Mutating an antibody Fv against a DUF433 protein

The starting design is an antibody Fv whose heavy chain (HC) and light chain (LC) both rest against a DUF433 domain-containing protein from Nitrospirota. Every structure and effect on binding here is a prediction model's estimate, presumably reasonable but never measured.

Target sequence: MSLNELRPDLLTLTAQGSIRIAETRITIESIIQGFRDGATPEEICQDFPALSLAQVYDVLAFYLTHQDAVESYLREQAQAAAGIRQELQVRHTTFLTNLRQRLTTRRSAAAPHA

Starting design: VH: QVELVQSGAEVKKPGESLKISCKGSGYDFTKSTIGWVRQAPGKGLEWMGIIYLGNSKIRYSPSFQGQVTISADKSISTAYLQWSSLKASDTAMYYCAREEEYNTPFDADYWGQGTLVTVSS VL: DIALTQPASVSGSPGQSITISCTGTSSAFGEYSYISWYQQHPGKAPKLMIYEFSKRPSGVSNRFSGSKSGNTASLTISGLQAEDEADYYCSSSNVRGGRSVFGGGTKLTVL

Backbone model:
């Protein structure tokens, strides 16, 4: 079941399997990474001028309500981004490596492109 | 049908103020962005800034921050670009351009016809 | 600092394929950035040819294609025609911060 089917008014699935917020090019990962980094919803909203504050709060509420499904999606996206260069390293250390990769991917130019 | 119609050409002197307009029609103006692009004679395109009409947020290129003012009047579907004191170097063609739906920064699918601004002594 | 570099000019003969490059800083090609291409004929407003690296808007010929490798985006025009003679601009739009930048432009001459 795709996450966007739970909230088609909030989430749009691209042909490449990325989940974007409504009709924007902003991915759900972007909002959740900001939240995990300790940004307030207001700070996240400032960083992404295409979003309303209501949309930011709605995405975060969706994440907290569907946390296991969203975390599974995030792992899949991090694996796809890293898989060209690091696929074999992930097979045996998936949880901690996926979490570390998500944090590292959002901060550096070495982060894989989606 | 989507259309952006800009105000007419302007001939001005240095130090004068100016406000040019871009009126959108044929779509929901408030669910879009309007970006402004400068092109000096014989030169390339320069992104000046953008207004997100859904939430009224404005972002400027660092090169134009504090040099111009972007604004809009949603009740008449019109965006504006304004100078408080023109310089000769402001001589250029000025385009408005929109992106439909939910505010990507700038994939401008429709463009105005341009407003030529000439600033000379 | 976001910057995009294009060759000043390229040329080709009718029927050939040509490629215009757009090379940028890592920030111009970061995870929040999207590359678009515009065509501008003399005296006309620009026209969007490619968005999101490789997607074509409705009404744009499939002779135009876009691609990306590392910090370089490329516009390829196959089956070159006389009406393709124009200036071509790449742009980088960053959804974080909400700003954009154009490359310096490339004049395409069809010989």
């Amino acid at each position: 079941m795709s996450l966007n089917e739970l909230r088609p008014d909030l989430l749009t699935l691209t042909a490449q399997g990325s989940i974007r917020i409504a009709e924007t090019r902003i991915t759900i990962e972007s909002i959740i990474q900001g939240f995990r980094d300790g940004a307030t919803p207001e700070e996240i909203c400032q960083d992404f001028p295409a979003l309303s504050l209501a949309q930011v709060y709605d995405v975060l509420a969706f994440y907290l309500t569907h946390q296991d499904a969203v975390e599974s999606y995030l792992r899949e996206q991090a694996q796809a981004a890293a898989g060209i260069r690091q696929e074999l390293q992930v097979r045996h250390t998936t949880f901690l490596t996926n979490l570390r990769q998500r944090l590292t991917t959002r901060r550096s130019a070495a982060a894989p492109h989606a | 049908q989507v259309e952006l119609v800009q105000s007419g050409a302007e001939v001005k002197k240095p130090g004068e103020s100016l406000k040019i307009s871009c009126k959108g029609s044929g779509y929901d103006f408030t669910k879009s962005t309007i970006g402004w692009v400068r092109q000096a004679p014989g030169k390339g395109l320069e992104w000046m800034g953008i207004i997100y009409l859904g939430n009224s947020k404005i972002r400027y290129s660092p090169s134009f921050q504090g040099q111009v003012t972007i604004s809009a009047d949603k009740s008449i579907s019109t965006a504006y670009l304004q100078w408080s004191s023109l310089k000769a170097s402001d001589t250029a063609m000025y385009y408005c351009a929109r992106e439909e739906e939910y505010n990507t920064p700038f994939d401008a699918d429709y463009w105005g016809q341009g407003t030529l601004v000439t600033v000379s002594s | 600092d976001i910057a995009l570099t294009q060759p000043a000019s390229v040329s080709g003969s009718p029927g050939q394929s040509i490629t215009i490059s757009c090379t940028g800083t890592s920030s111009a090609f970061g995870e929040y950035s999207y590359i678009s291409w515009y065509q501008q004929h003399p005296g006309k407003a620009p026209k969007l040819m490619i968005y999101e690296f490789s997607k074509r808007p409705s009404g744009v010929s499939n002779r135009f294609s876009g691609s990306k490798s590392g910090n370089t985006a490329s516009l390829t025009i196959s089956g070159l025609q006389a009406e393709d003679e124009a200036d071509y601009y790449c742009s980088s739009s960053n959804v974080r911060g909400g700003r954009s930048v154009f490359g310096g432009g490339t004049k395409l001459t069809v010989l």

Numbering is sequential along each chain, and binder residues carry HC or LC. HC Tyr52 lies against target Pro49 and Ala50, while HC Asn55, HC Lys57 and HC Arg59 hydrogen-bond to the nearby target backbone. The third LC loop meets target Ile26, Asp47 and Phe48. Target Arg25 touches LC Tyr34 and forms salt bridges with HC Asp107 and LC Glu52. Each variant is made from, and compared with, the best design so far, called the parent.

What does HC Tyr52→Val do, given that the tyrosine touches target Pro49 and Ala50? It is predicted to be harmful. Valine keeps the contact with Pro49 but loses Ala50, probably because a short, branched side chain covers less of this loop than a broad ring does.

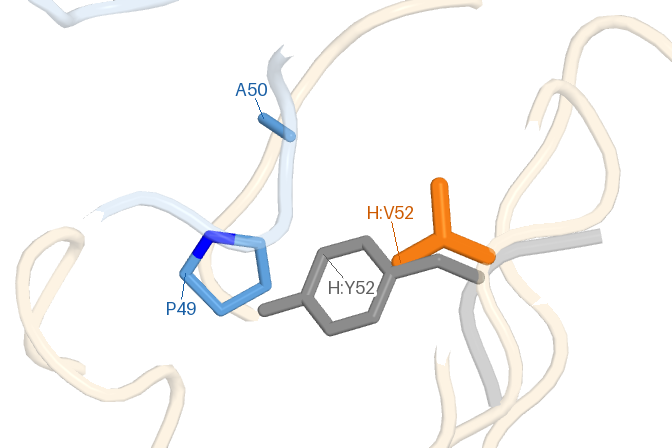
HC Tyr52→Val beside target Pro49 and Ala50, with the old side chain gray, the new one orange and target residues blue. Dashes in these pictures mark polar contacts in a single prediction; only those that persist from model to model count as bonds in the text.

How does a variant with LC Tyr32→Asn and LC Val95→Leu fare, when the old residues touch target Phe48 and Ile26, respectively? The pair is predicted to be harmless but no improvement, so the parent stays. The asparagine trades Phe48 for a hydrogen bond to target Ser30, and the leucine touches target Arg25 as well as Ile26. Both mutations could be neutral, or their effects could cancel.

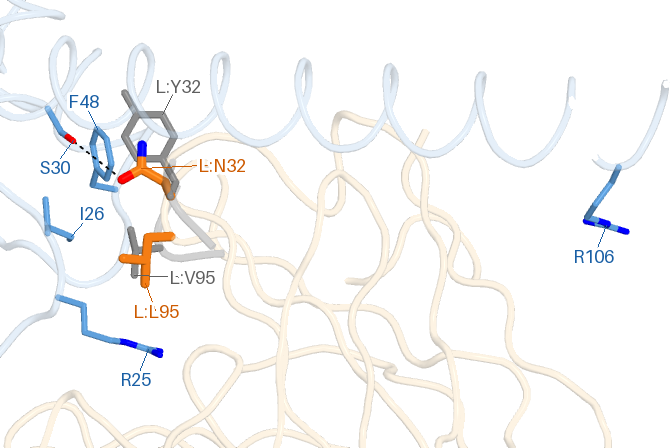
LC Tyr32→Asn and LC Val95→Leu with target Arg25, Ile26, Ser30 and Phe48.

HC Phe106 has no lasting target contact, and LC Glu31 only grazes target Thr105 and Arg106. What follows from HC Phe106→Ile with LC Glu31→Arg? The combination is predicted to be helpful, and this variant becomes the parent. The isoleucine brushes target Arg20, while the new arginine finds no regular partner. Target Arg25 gains a salt bridge with HC Glu100 and loses the one with LC Glu52. The benefit may be indirect, and neither mutation can be credited alone.

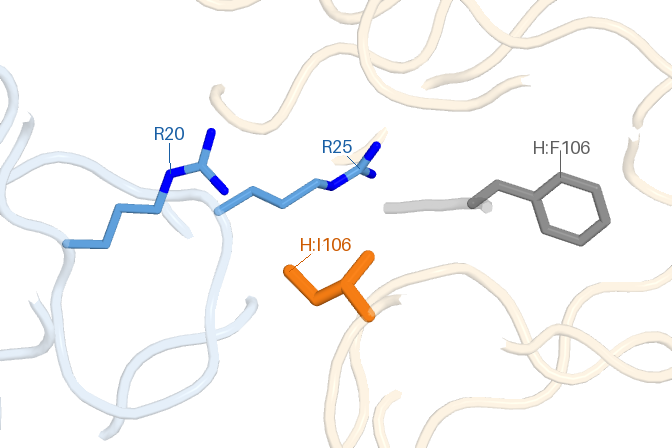
HC Phe106→Ile near target Arg20 and Arg25, with the old binder laid onto the new pose.

What about HC Tyr102→Trp with LC Gly97→Ala, where the tyrosine now just skims target Glu23 and the glycine shares a backbone hydrogen bond with target Asp47? Together they are predicted to be harmful. Tryptophan sits more fully against Glu23, but alanine loses the hydrogen bond and only brushes target Asp47 and Pro49. The bridge from HC Glu100 to target Arg25 also goes. The LC loop may need glycine's flexibility to place its backbone, though either mutation could be responsible.

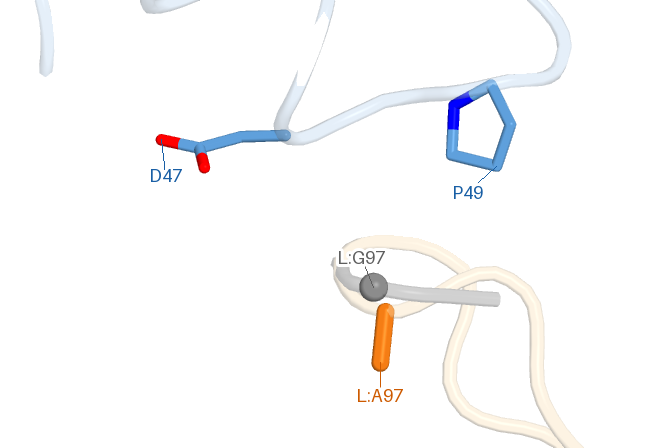
LC Gly97→Ala beside target Asp47 and Pro49.

Does LC Arg99→Leu matter, when the arginine has no consistent contact with the target? The mutation is predicted to be harmful. Leucine makes no such contact either, but the binder shifts, and target Arg25 pairs with HC Glu99 and HC Asp107 in place of HC Glu100. Direct contacts do not explain the loss; the arginine may help hold the binder's loops in position.

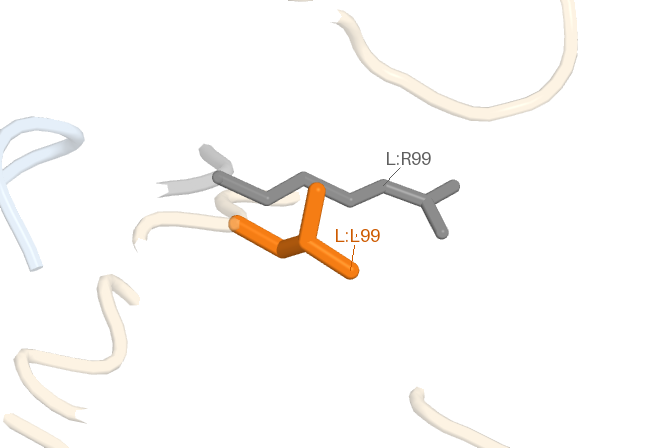
LC Arg99→Leu, with no target residue close enough to be drawn.

LC Arg96 lies against target Asp47 and Phe48 and forms a salt bridge with the aspartate. What happens with LC Arg96→Tyr? This is predicted to be very harmful, and the binder can no longer be placed reliably on the target. Arginine offers both a long stem for packing and a positive tip for the acid, a combination that a neutral ring presumably cannot replace.

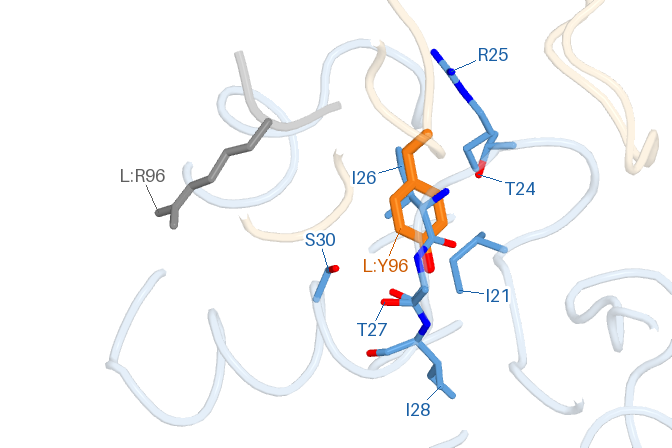
LC Arg96→Tyr, laid onto the earlier design's pose, near target Arg25, Ile26, Thr27 and Ser30.

What does LC Val95→Leu do by itself, replacing the valine that touches target Ile26? Alone, it is predicted to be harmful. Leucine leans on target Arg25 instead. LC Tyr34 loses its hydrogen bond to that residue's backbone, HC Glu100 loses its salt bridge, and LC Glu52 switches from target Arg20 to Arg25. Although HC Arg59 gains a hydrogen bond to target Gln46, the extra bulk seems to upset the fit around Arg25.

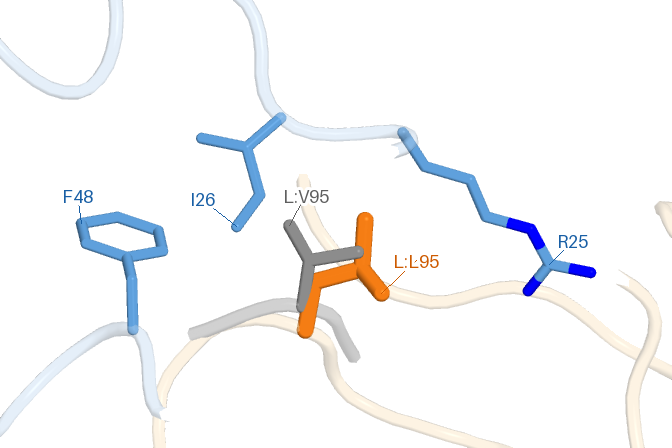
LC Val95→Leu with target Arg25, Ile26 and Phe48.

In the parent, HC Glu100 forms a salt bridge with target Arg25. How does HC Glu100→Leu turn out? It is predicted to be helpful and is carried forward in the new parent. Leucine has no persistent target contact, but HC Tyr102 and LC Val95 now both press against Arg25. Burying a charge costs its contact with water, so closer packing around the arginine may be worth more than this salt bridge.

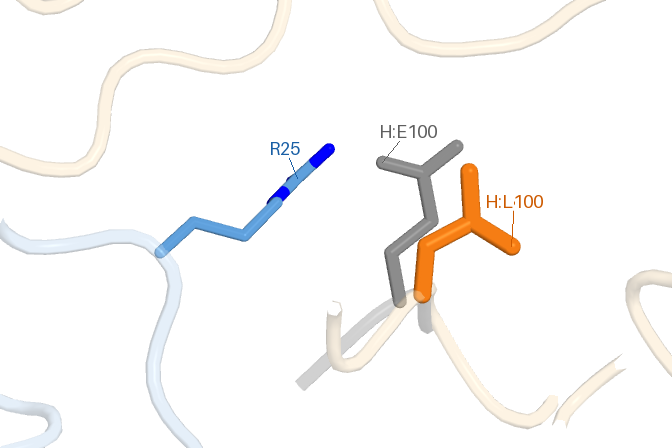
HC Glu100→Leu near target Arg25.

What comes of HC Tyr52→Asn, at the ring covering target Pro49 and Ala50? The change is predicted to be severely harmful, leaving no trustworthy arrangement of the complex. Proline stacks well on aromatic rings, and a small polar amide probably lacks even the partial nonpolar contact that valine offers.

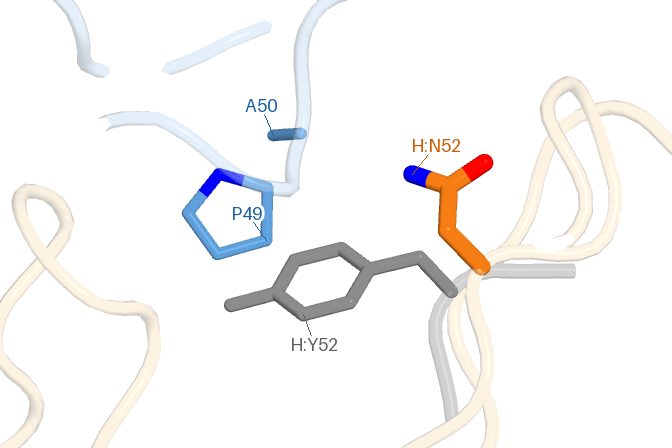
HC Tyr52→Asn with target Pro49 and Ala50.

How do HC Tyr52→Ile and HC Tyr102→Val fare together, when the first tyrosine touches target Pro49 and Ala50 and the second target Arg25? They are predicted to be harmful. Isoleucine keeps both contacts, but valine only grazes target Glu23 and Arg25, and HC Asn103 no longer rests on Glu23. Reduced reach in the third HC loop is a plausible cause, though losing either ring could contribute.

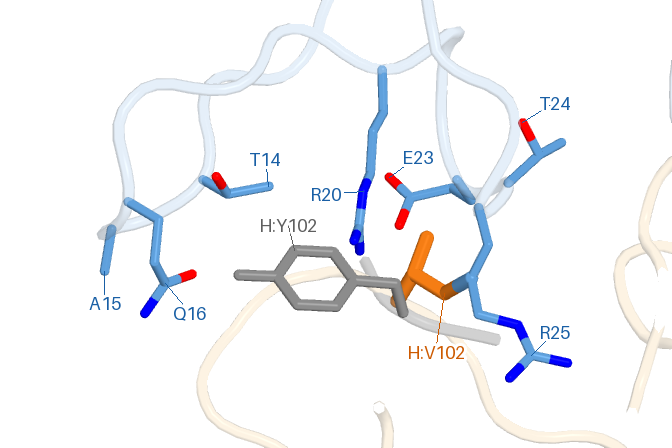
HC Tyr102→Val near target Arg20, Glu23, Thr24 and Arg25.

HC Asn103 touches target Thr12 and Glu23, and LC Val95 touches target Arg25 and Ile26. What is the effect of HC Asn103→Lys with LC Val95→Tyr? This pairing is predicted to be very harmful, despite some new contacts. Lysine keeps only Glu23, whose backbone now bonds to that of HC Tyr102, and the new tyrosine adds target Phe48 and a hydrogen bond to target Ser30. However, target Arg25 loses its backbone hydrogen bond with LC Tyr34 and its packing with LC Glu52. The same bond breaks with LC Val95→Leu, which suggests crowding.

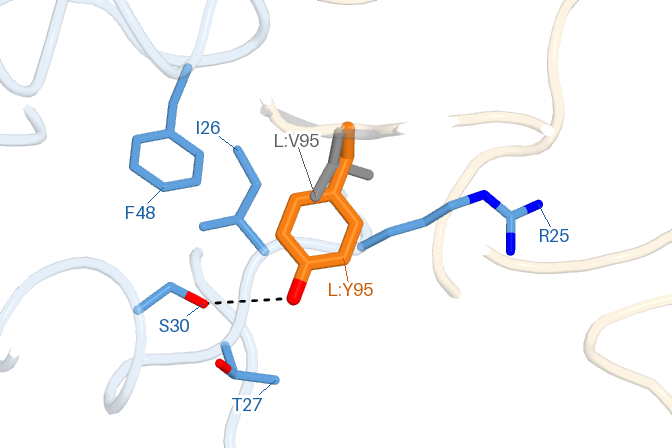
LC Val95→Tyr with target Arg25, Ile26, Ser30 and Phe48.

What if HC Tyr52→Phe, at target Pro49 and Ala50, is combined with HC Asn103→Asp, at target Thr12 and Glu23? The result is predicted to be harmful. Phenylalanine preserves both ring contacts, while aspartate moves to target Thr14 and forms a salt bridge with target Arg20. Repulsion from Glu23 may redirect the loop, but a cost from the missing tyrosine hydroxyl cannot be excluded.

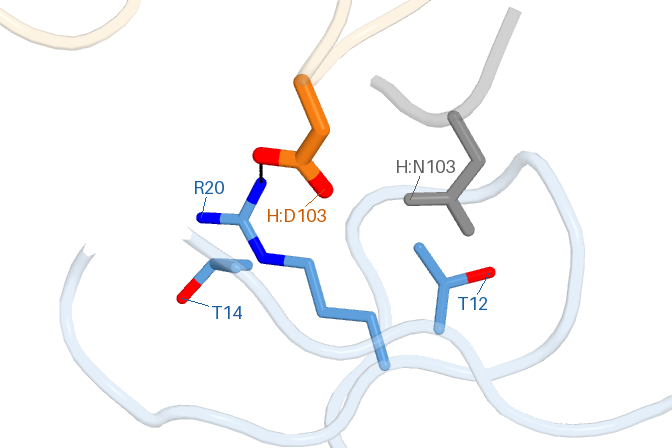
HC Asn103→Asp with target Thr12, Thr14 and Arg20, the old binder laid onto the new pose.

And HC Asn103→Lys alone, where the asparagine meets target Thr12 and Glu23? It is predicted to be harmless, without displacing the parent. Lysine gives up Thr12 but lies against Glu23 and forms a salt bridge with it. New hydrogen bonds join HC Arg59 to target Gln46 and the HC Tyr102 backbone to that of Glu23, for no net gain. This points to LC Val95→Tyr as the likely source of harm in the earlier pair.

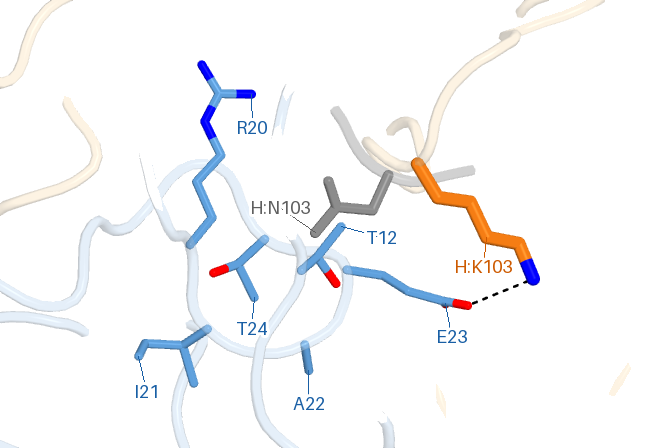
HC Asn103→Lys near target Thr12, Arg20, Glu23 and Thr24.

How does HC Asn103→Tyr compare, replacing the same contacts with target Thr12 and Glu23? It is predicted to be neutral, and the parent is kept. Tyrosine makes a backbone hydrogen bond with Glu23 and HC Arg59 again bonds to target Gln46, while HC Tyr102 comes away from target Arg25. A backbone bond needs no particular side chain, which may partly explain the tolerance.

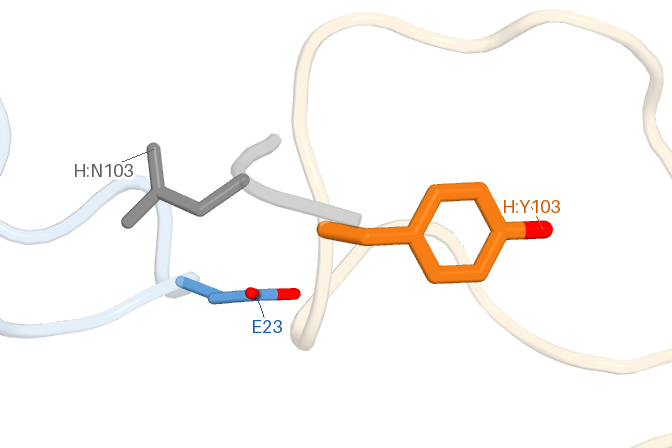
HC Asn103→Tyr beside target Glu23, with the old binder laid onto the new pose.

LC Tyr32 rests against target Phe48. What does LC Tyr32→Asp bring? It is predicted to be very helpful, making this variant the parent. Aspartate leaves Phe48 and hydrogen-bonds to target Ser30, while packing is lost between HC Tyr102 and target Arg25 and between LC Arg96 and target Asp47. A carboxylate is a good partner for a serine hydroxyl, though that may not explain so large a gain. Asparagine also reaches Ser30 in the earlier variant, where LC Val95→Leu may mask a benefit.

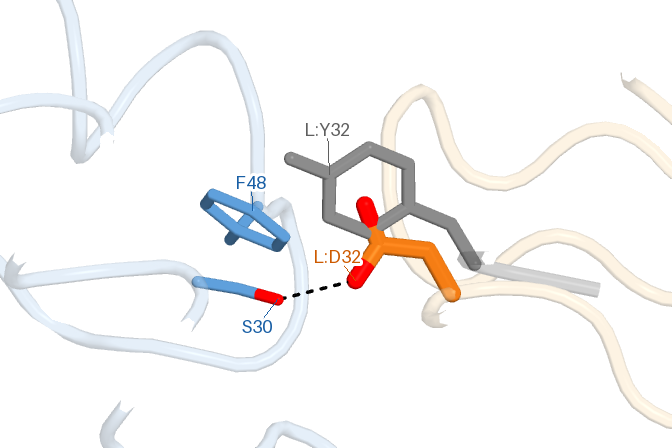
LC Tyr32→Asp with target Ser30 and Phe48.

The best design overall carries HC Glu100→Leu, HC Phe106→Ile, LC Glu31→Arg and LC Tyr32→Asp, and is predicted to be far better than the start. In its confidently modelled interface, LC Arg31 touches target Glu29, the HC Leu100 backbone hydrogen-bonds to target Arg25, and HC Asn103 bonds to target Arg20 and the Glu23 backbone.

Final design: VH: QVELVQSGAEVKKPGESLKISCKGSGYDFTKSTIGWVRQAPGKGLEWMGIIYLGNSKIRYSPSFQGQVTISADKSISTAYLQWSSLKASDTAMYYCARELEYNTPIDADYWGQGTLVTVSS VL: DIALTQPASVSGSPGQSITISCTGTSSAFGRDSYISWYQQHPGKAPKLMIYEFSKRPSGVSNRFSGSKSGNTASLTISGLQAEDEADYYCSSSNVRGGRSVFGGGTKLTVL

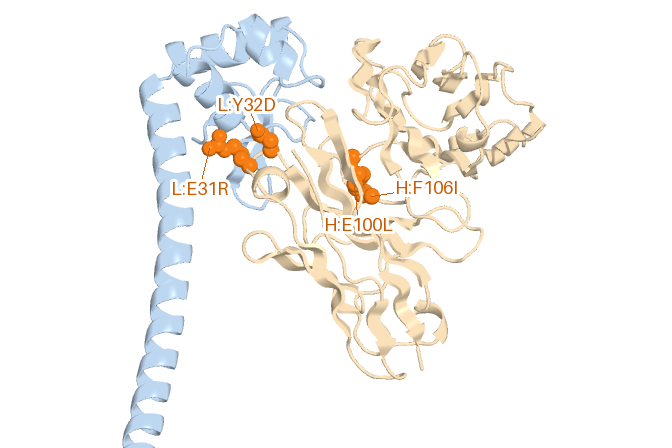
The whole final complex, with the target pale blue, the binder pale orange and side chains that differ from the start as orange spheres.

The predictions favor a binder that holds two stretches of this target. Along target Gln46 to Leu51, they favor HC Tyr52 over the proline, its polar neighbors bonding to the target backbone, and positive LC Arg96 at target Asp47, probably helped by LC Gly97. Along target Arg20 to Ser30, they favor compact LC Val95 at target Ile26, LC Tyr34 bonded to the target Arg25 backbone, nonpolar HC Leu100, and above all the short hydrogen-bond acceptor LC Asp32 facing target Ser30. HC Ile106 and LC Arg31 are supported only as a pair, and HC position 103 accepts asparagine, lysine or tyrosine.

They disfavor small residues at HC 52, larger ones at LC 95, tyrosine at LC 96, leucine at LC 99 and, less certainly, an acid at HC 103. An added contact or salt bridge is not enough to forecast a gain, so judge each mutation also by what happens to its neighbors.